Researcher: What surface does the binder cover on our target, the DUF3263 domain-containing protein from Microbacterium?

The target sequence is: MSTVGTGELLDFERAWPRHSGAKEVAIRAHGLTPARYYVLLRRAAVSHEGQAHDAVTAHRIIRLRRS

The starting nanobody is: QVQLQESGGGLEQPGGSLRLSCATSGVDGSIVGTGWYRQAPGKQRELVATFRGWSRIEYADFVEGRFTISRDNAKNTVYLQMNGLRPEDTAVYYCHAEVVLRSGGRASEYWGQGTQVTVSS

This is the structural model for those sequences.
């Protein structure tokens, strides 16, 4: 019983920056729906832990919401 | 091409320990599952331990807390620490990976060549 980590979410988003069918397959294979993935990703990006782990990716995610 | 390379097998006494390693290379995509299976002569290949997705770990019942799976994502390497070895643990241990390639639409399975573990007095 574990939860997906902030760093794991940001590392995955860095490796898969564009949404695609293949990205959705990978997200589902990791055990999440795409909708749930993006909710968790945004929480990771705004967190202190997430910004300390990968500020560039975190800030990119934050900017996309505002646009 | 995705390739899996096992190491760390060998001969050990009952009660002893071994650590298996498996390095995965050639992945243009994401490793979405990885772990270890084993097969003794004349028997079916069976799950030992696996990571499923980011956070789930599954162990076969026969492991009984004796083995611990771990990984180093920076090296794309998965490990199996085997303690309290028993003669019935004698088998070929196979590394397994489930990978979603950027070019693919479904996860595909990949297997290593296997490493022999032998437990005898």
């Amino acid at each position: 019983m574990s939860t997906v980590g902030t760093g794991e979410l940001l590392d995955f988003e860095r490796a898969w920056p564009r949404h695609s069918g293949a990205k959705e397959v990978a997200i589902r294979a990791h055990g999440l729906t795409p909708a749930r993935y993006y909710v968790l990703l945004r929480r990771a990006a705004v967190s202190h832990e997430g910004q300390a782990h990968d500020a560039v990716t975190a800030h990119r995610i934050i900017r996309l919401r505002r646009s | 091409q995705v390739q899996l390379q096992e190491s760390g097998g060998g001969l050990e006494q009952p009660g002893g320990s071994l650590r298996l390693s498996c390095a995965t290379s050639g992945v243009d995509g994401s490793i979405v599952g990885t772990g270890w299976y084993r097969q003794a002569p004349g028997k079916q290949r069976e799950l030992v331990a696996t990571f499923r997705g980011w956070s789930r770990i599954e162990y076969a019942d026969f492991v009984e807390g004796r083995f611990t799976i771990s990984r180093d994502n920076a090296k794309n390497t998965v490990y199996l620490q085997m303690n309290g070895l028993r003669p019935e643990d004698t088998a070929v241990y196979y590394c397994h990976a489930e990978v979603v390639l950027r070019s693919g639409g479904r996860a595909s399975e990949y297997w290593g060549q296997g490493t022999q573990v032998t437990v005898s007095s």

Modeller: It covers a largely nonpolar patch of helices and loops, including target residues Phe12, Trp16, Val25 and His30. Numbering is sequential along each chain, with no antibody scheme. All structures and binding changes here are computational predictions, not observations.

Researcher: Binder Trp54, in CDR2, packs against target Val4, Glu8, Leu9, Phe12, His30, Leu32 and Tyr37, and hydrogen-bonds to His30. What happens to binding with Trp54→Val?

Modeller: It likely goes down, and the mutant has no reliable position on the target. Valine presumably cannot span that patch, and its side chain offers no hydrogen bond. The starting design remains our baseline, the best so far.

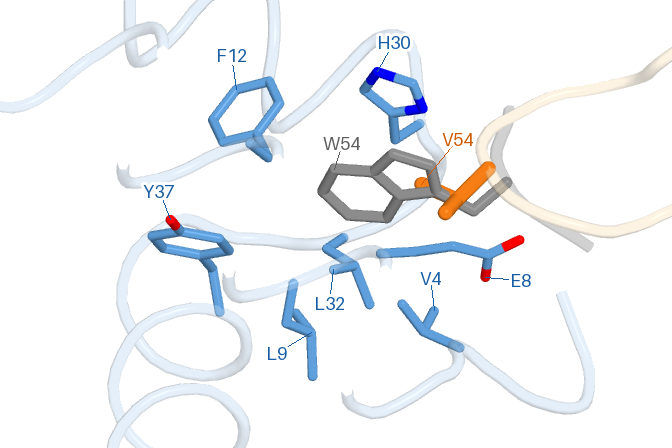
Trp54→Val, old side chain gray and new orange, with target residues including Phe12, His30 and Tyr37 in blue. Dashes in these pictures mark polar contacts in a single prediction; the description keeps to bonds found in a majority of the models.

Researcher: Binder Gly29 in CDR1 grazes target Trp16. In CDR2, Gly53 grazes target His30, while Ser55 packs against Thr3 and hydrogen-bonds to Ser2's backbone. Would Gly29→Leu + Gly53→Arg + Ser55→Val beat the baseline?

Modeller: Probably not; it is predicted to fall short, with no dependable binding arrangement. Large side chains replacing glycines could crowd the interface, but no single mutation can be blamed.

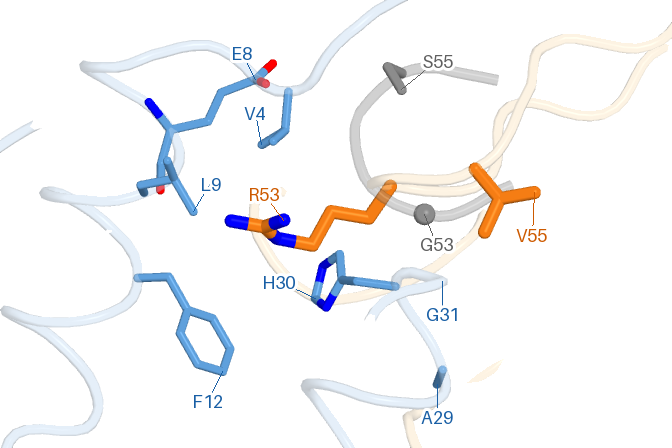
Ser55→Val and Gly53→Arg, laid onto the baseline's pose, near target Val4, Glu8 and His30.

Researcher: Binder Ser30 in CDR1 rests against target Trp16, Gly53 grazes His30, and Ala107 in CDR3 brushes Val25. What is the expected outcome of Ser30→Val + Gly53→His + Ala107→Ile?

Modeller: Probably unchanged binding, so the baseline stays. Val30 still meets Trp16, His53 skims Ala29 and His30, and Ile107 packs against Ala29. Binder Trp54 gains hydrogen bonds with target His30, and Ser55 with Glu8. These extra contacts bring no evident benefit.

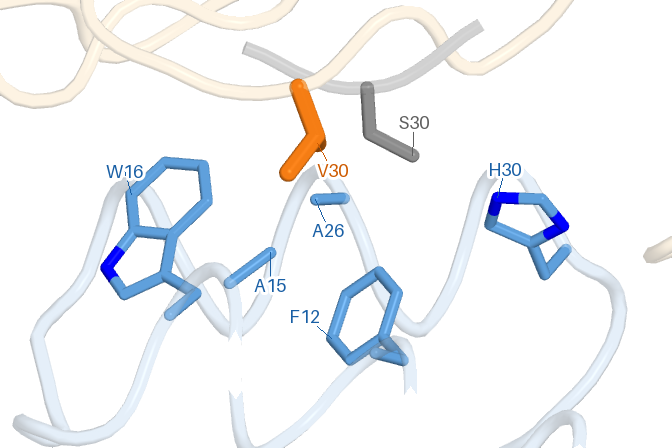
Ser30→Val beside target Phe12, Trp16 and His30.

Researcher: Binder Gly29 and CDR3's Gly105 lightly touch target Trp16 and Val25 respectively, and Trp54 covers the patch around Phe12. If I introduce Gly29→Asp + Trp54→Arg + Gly105→Arg, does binding go down?

Modeller: Yes, it is predicted to drop sharply, with no credible docked structure. Putting a charge into Trp54's mostly nonpolar surroundings is a plausible cause, though the glycine replacements may contribute.

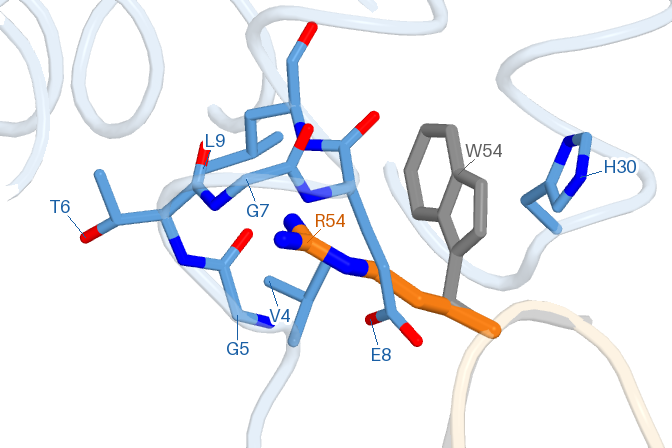
Trp54→Arg, laid onto the baseline's pose, near target Val4, Glu8, Leu9 and His30.

Researcher: Would Trp54→Asp + Arg56→Gln + Val100→Met make the binder better? Besides Trp54's patch, this involves CDR3's Val100, which packs against target Val25 and Ala26. CDR2's Arg56 has no lasting contact.

Modeller: Probably not; it looks far worse in the prediction, and its placement is uncertain. Aspartate would remove the aromatic surface and put a negative charge near target Glu8. That may explain it, but the other mutations are not separated out.

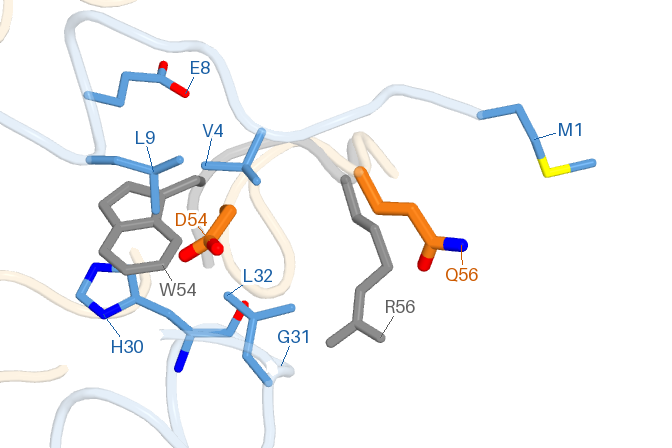
Trp54→Asp and Arg56→Gln, laid onto the baseline's pose, near target Glu8, Leu9 and Leu32.

Researcher: Take binder Gly29 at the edge of target Trp16, Trp54 against Phe12 and His30, and Ser55 bonded to Ser2. Does Gly29→Gln + Trp54→Phe + Ser55→Ala do anything to binding?

Modeller: Yes, it is predicted to weaken it, leaving no well-defined complex. Phenylalanine is aromatic but smaller than tryptophan, without its ring NH, and alanine lacks serine's hydroxyl. Either loss could matter, as could Gln29.

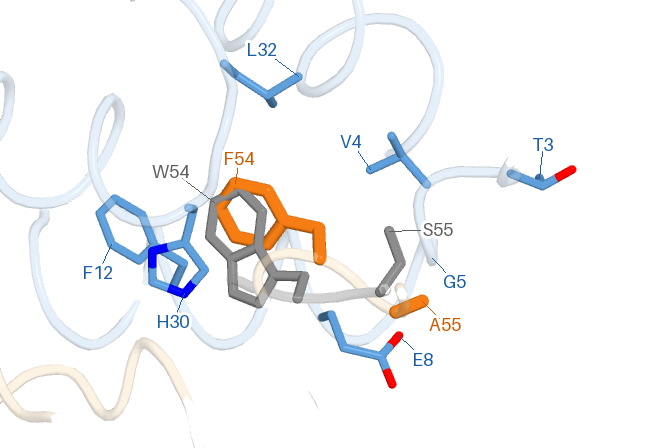
Trp54→Phe and Ser55→Ala with target Thr3, Glu8, Phe12 and His30.

Researcher: What happens with Trp54→Leu alone, where the binder's ring meets target Leu9, Phe12 and Leu32?

Modeller: Binding likely goes down, again without a trustworthy placement. Together with the valine result, this suggests that being hydrophobic is insufficient here. The site seems to need tryptophan's broad, flat ring, and perhaps its hydrogen-bond donor.

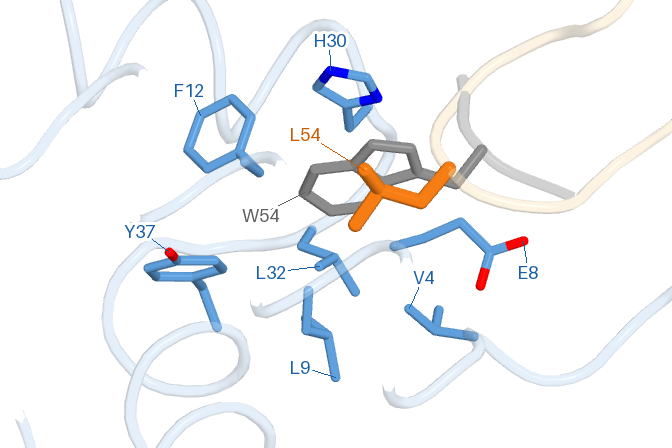
Trp54→Leu among target Leu9, Phe12, Leu32 and Tyr37.

Researcher: Binder Arg106 in CDR3 only brushes target Val25. Would an Arg106→Tyr mutant beat the baseline?

Modeller: Probably not; they are predicted to be even, so the starting design stays. Tyrosine also just brushes Val25, suggesting this position is too peripheral for a ring to help.

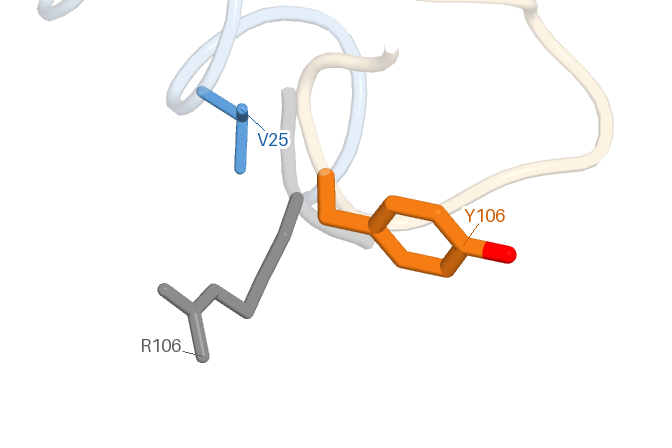
Arg106→Tyr beside target Val25.

Researcher: Binder Ser30 packs against target Trp16, Ser55 contacts Ser2 and Thr3, and CDR3's Gly104 grazes Ala22. What is the expected outcome of Ser30→Asp + Ser55→Val + Gly104→Lys?

Modeller: Probably improved binding, and this mutant becomes the baseline. Asp30 packs against Phe12 and Trp16 and hydrogen-bonds to His30. Val55 trades a hydrogen bond for packing along Ser2, Thr3 and Val4, while Lys104 makes no stable contact. Binder Trp54's backbone also gains a hydrogen bond to target His30. The wider packing could help, but credit cannot be assigned yet.

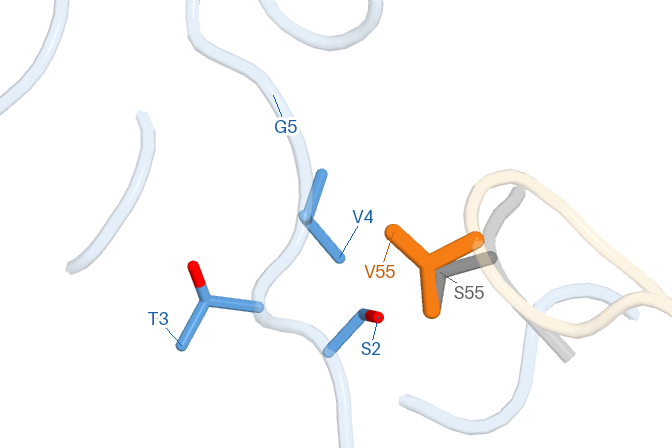
Ser55→Val alongside target Ser2, Thr3 and Val4.

Researcher: Binder Asp30 now touches target Phe12, Trp16 and His30. If I revert it with Asp30→Ser, does binding go down?

Modeller: No, it is predicted to go up, and we carry serine forward. It keeps the Trp16 packing and the His30 hydrogen bond. Binder Val32 loses a contact with target Ala26, and Trp54 loses that new backbone bond, so contacts alone don't explain the gain. A neutral hydroxyl may cost less to bury than a carboxylate. By inference, the earlier improvement comes from Val55, Lys104 or both.

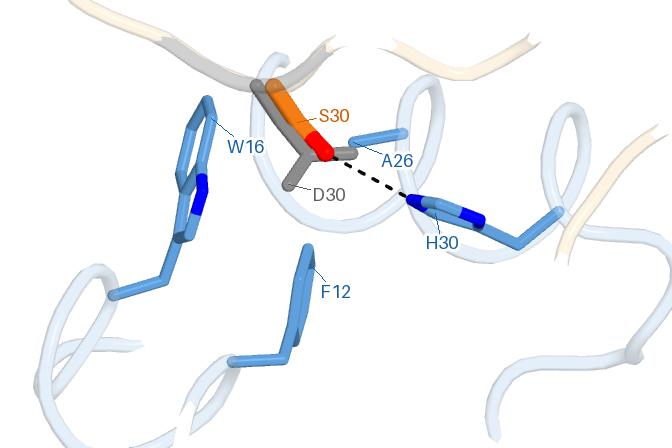
Asp30→Ser near target Phe12, Trp16 and His30.

Researcher: Binder Arg102 in CDR3 packs against target Trp16 and hydrogen-bonds to Ala15's backbone. Would Arg102→Lys make the binder better?

Modeller: Probably, yes, according to the prediction, and it joins the baseline. Lysine makes the same contacts, so they don't account for the difference. Both residues offer a hydrocarbon stretch for the ring and a charged tip for the backbone carbonyl; lysine's smaller tip may fit more easily.

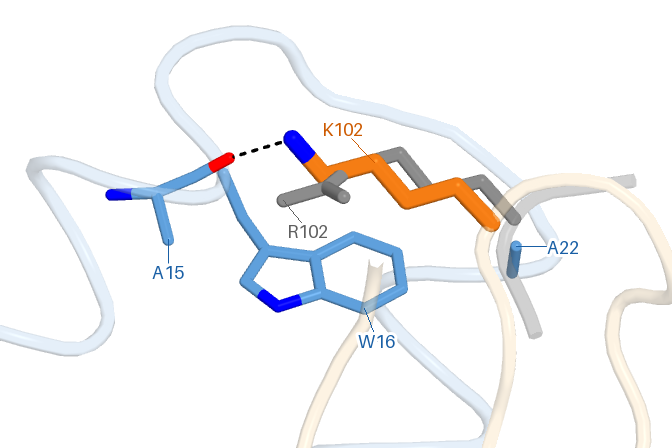
Arg102→Lys with target Ala15, Trp16 and Ala22.

Researcher: In the binder's CDR3, Leu101 grazes target Trp16, Gly105 grazes Ala22 and Val25, and Ser108 has no steady partner. Does Leu101→Pro + Gly105→Pro + Ser108→Phe do anything to binding?

Modeller: Yes, it is predicted to strengthen it, so all three enter the baseline. Pro105 packs against Gly21, Pro101 skims Trp16 and Ala22, and Phe108 has no persistent contact. Binder Val32 regains target Ala26, while Val55 loses its packing with Ser2 and Val4. The prolines may stiffen the loop in a useful shape, though no mutation's share is isolated.

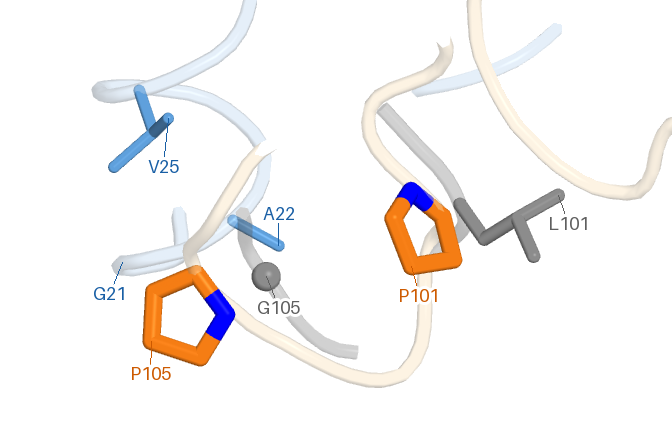
Gly105→Pro and Leu101→Pro near target Gly21, Ala22 and Val25.

Researcher: Binder Arg106 still just skims target Val25. What happens with Arg106→Met?

Modeller: Predicted binding stays put, and we keep arginine. Methionine makes the same glancing contact. As with tyrosine, removing the charge seems to matter little at this edge.

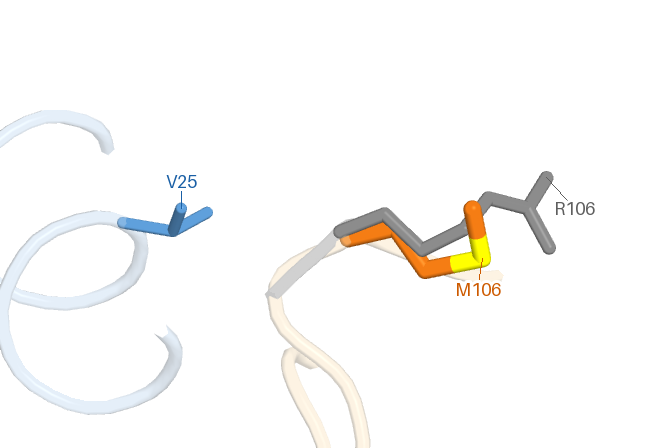
Arg106→Met beside target Val25.

Researcher: In this baseline, binder Ser30 packs against target Phe12 and Trp16 and bonds to His30. Gly53 grazes Ala29 and His30, and CDR2's Ile57 grazes Ser2. Would Ser30→Asn + Gly53→Tyr + Ile57→Arg beat it?

Modeller: Probably not; it is predicted to fall far short. Asn30 preserves serine's contacts, Tyr53 packs against His30, and Arg57 finds no steady partner. Binder Val100 gains target Ala22, but Trp54 loses a backbone-to-backbone hydrogen bond with His30. Tyrosine might displace CDR2, although an earlier mutant tolerates histidine there, so the cause remains uncertain.

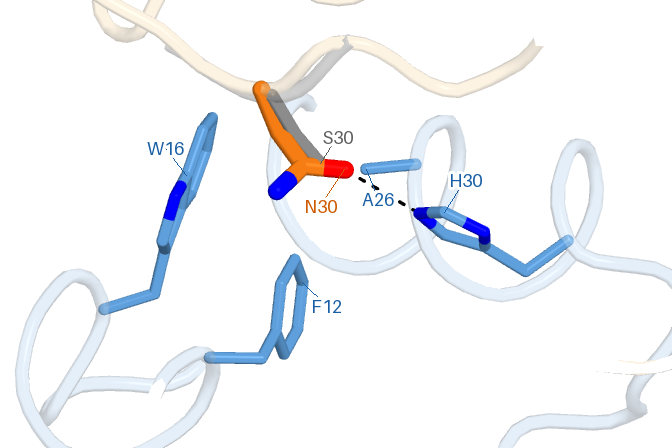
Ser30→Asn near target Phe12, Trp16 and His30.

Researcher: Binder Pro105 sits against target Gly21. What is the expected outcome of Pro105→Phe?

Modeller: Probably diminished binding, so proline stays. Phenylalanine reaches both Gly21 and Ala22, but binder Val32 loses target Ala26. Proline's compact shape or backbone restraint may be worth more than the added contact.

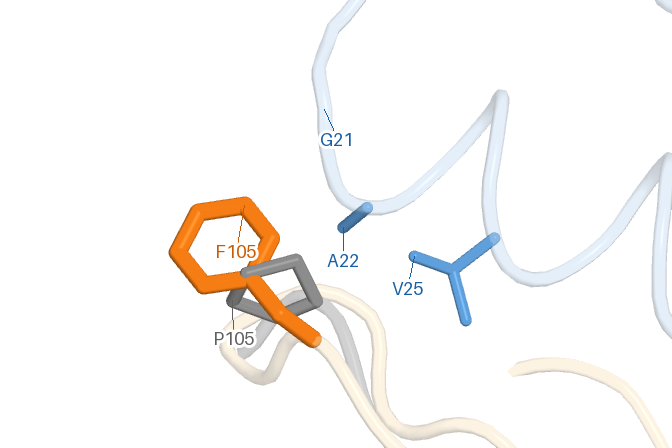
Pro105→Phe against target Gly21, Ala22 and Val25.

Researcher: Binder Ser30 and Trp54 both meet target Phe12 and hydrogen-bond to His30, while Ile57 brushes Ser2. If I introduce Ser30→Trp + Trp54→Thr + Ile57→Phe, does binding go down?

Modeller: Yes, the predicted drop is large, and no convincing complex emerges. Losing Trp54 is the likeliest cause, given the single replacements there, though the new rings could also interfere.

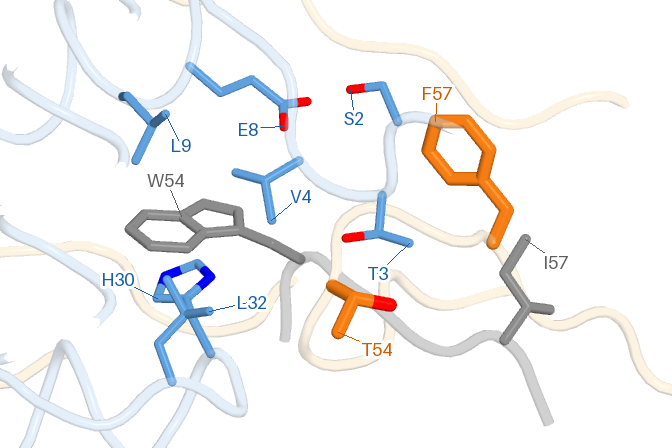
Trp54→Thr and Ile57→Phe near target Ser2, Glu8, Leu9 and His30.

Researcher: Which design comes out best overall?

Modeller: The one carrying Ser55→Val + Leu101→Pro + Arg102→Lys + Gly104→Lys + Gly105→Pro + Ser108→Phe. It is predicted to bind far better than the start, with a well-defined interface.

Its sequence is: QVQLQESGGGLEQPGGSLRLSCATSGVDGSIVGTGWYRQAPGKQRELVATFRGWVRIEYADFVEGRFTISRDNAKNTVYLQMNGLRPEDTAVYYCHAEVVPKSKPRAFEYWGQGTQVTVSS

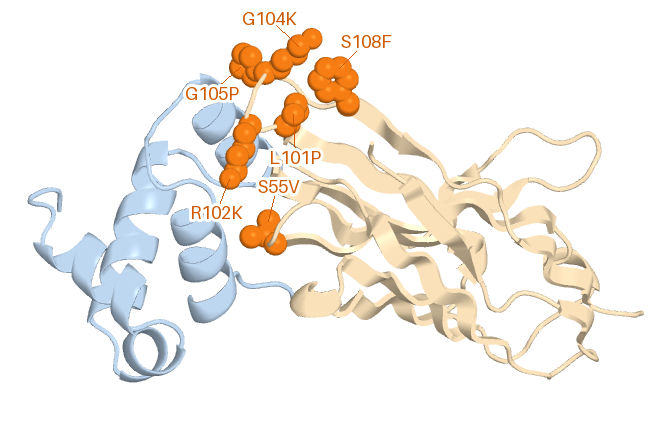
The final complex, target pale blue and binder pale orange, with side chains that differ from the start as orange spheres.

Researcher: So what does this target want from a binder?

Modeller: Above all, the predictions favor tryptophan at binder position 54, covering the patch around target Leu9, Phe12 and Leu32 and hydrogen-bonding to His30. They prefer neutral serine to aspartate at 30, lysine to arginine at 102 beside target Ala15 and Trp16, and proline to phenylalanine at 105 against Gly21.

In the best model, binder Val32 and Val100 supply compact nonpolar packing along the target helix from Val25 to His30. Framework Arg71 forms a salt bridge with target Glu8, and Asn73 hydrogen-bonds to it, though neither is tested by mutation. Val55, Pro101, Lys104 and Phe108 are supported only in combinations, and position 106 appears indifferent to the changes tried.

The predictions argue against replacing Trp54, suggest caution with bulky residues at 29 and 53, and give no reason to add contacts for their own sake.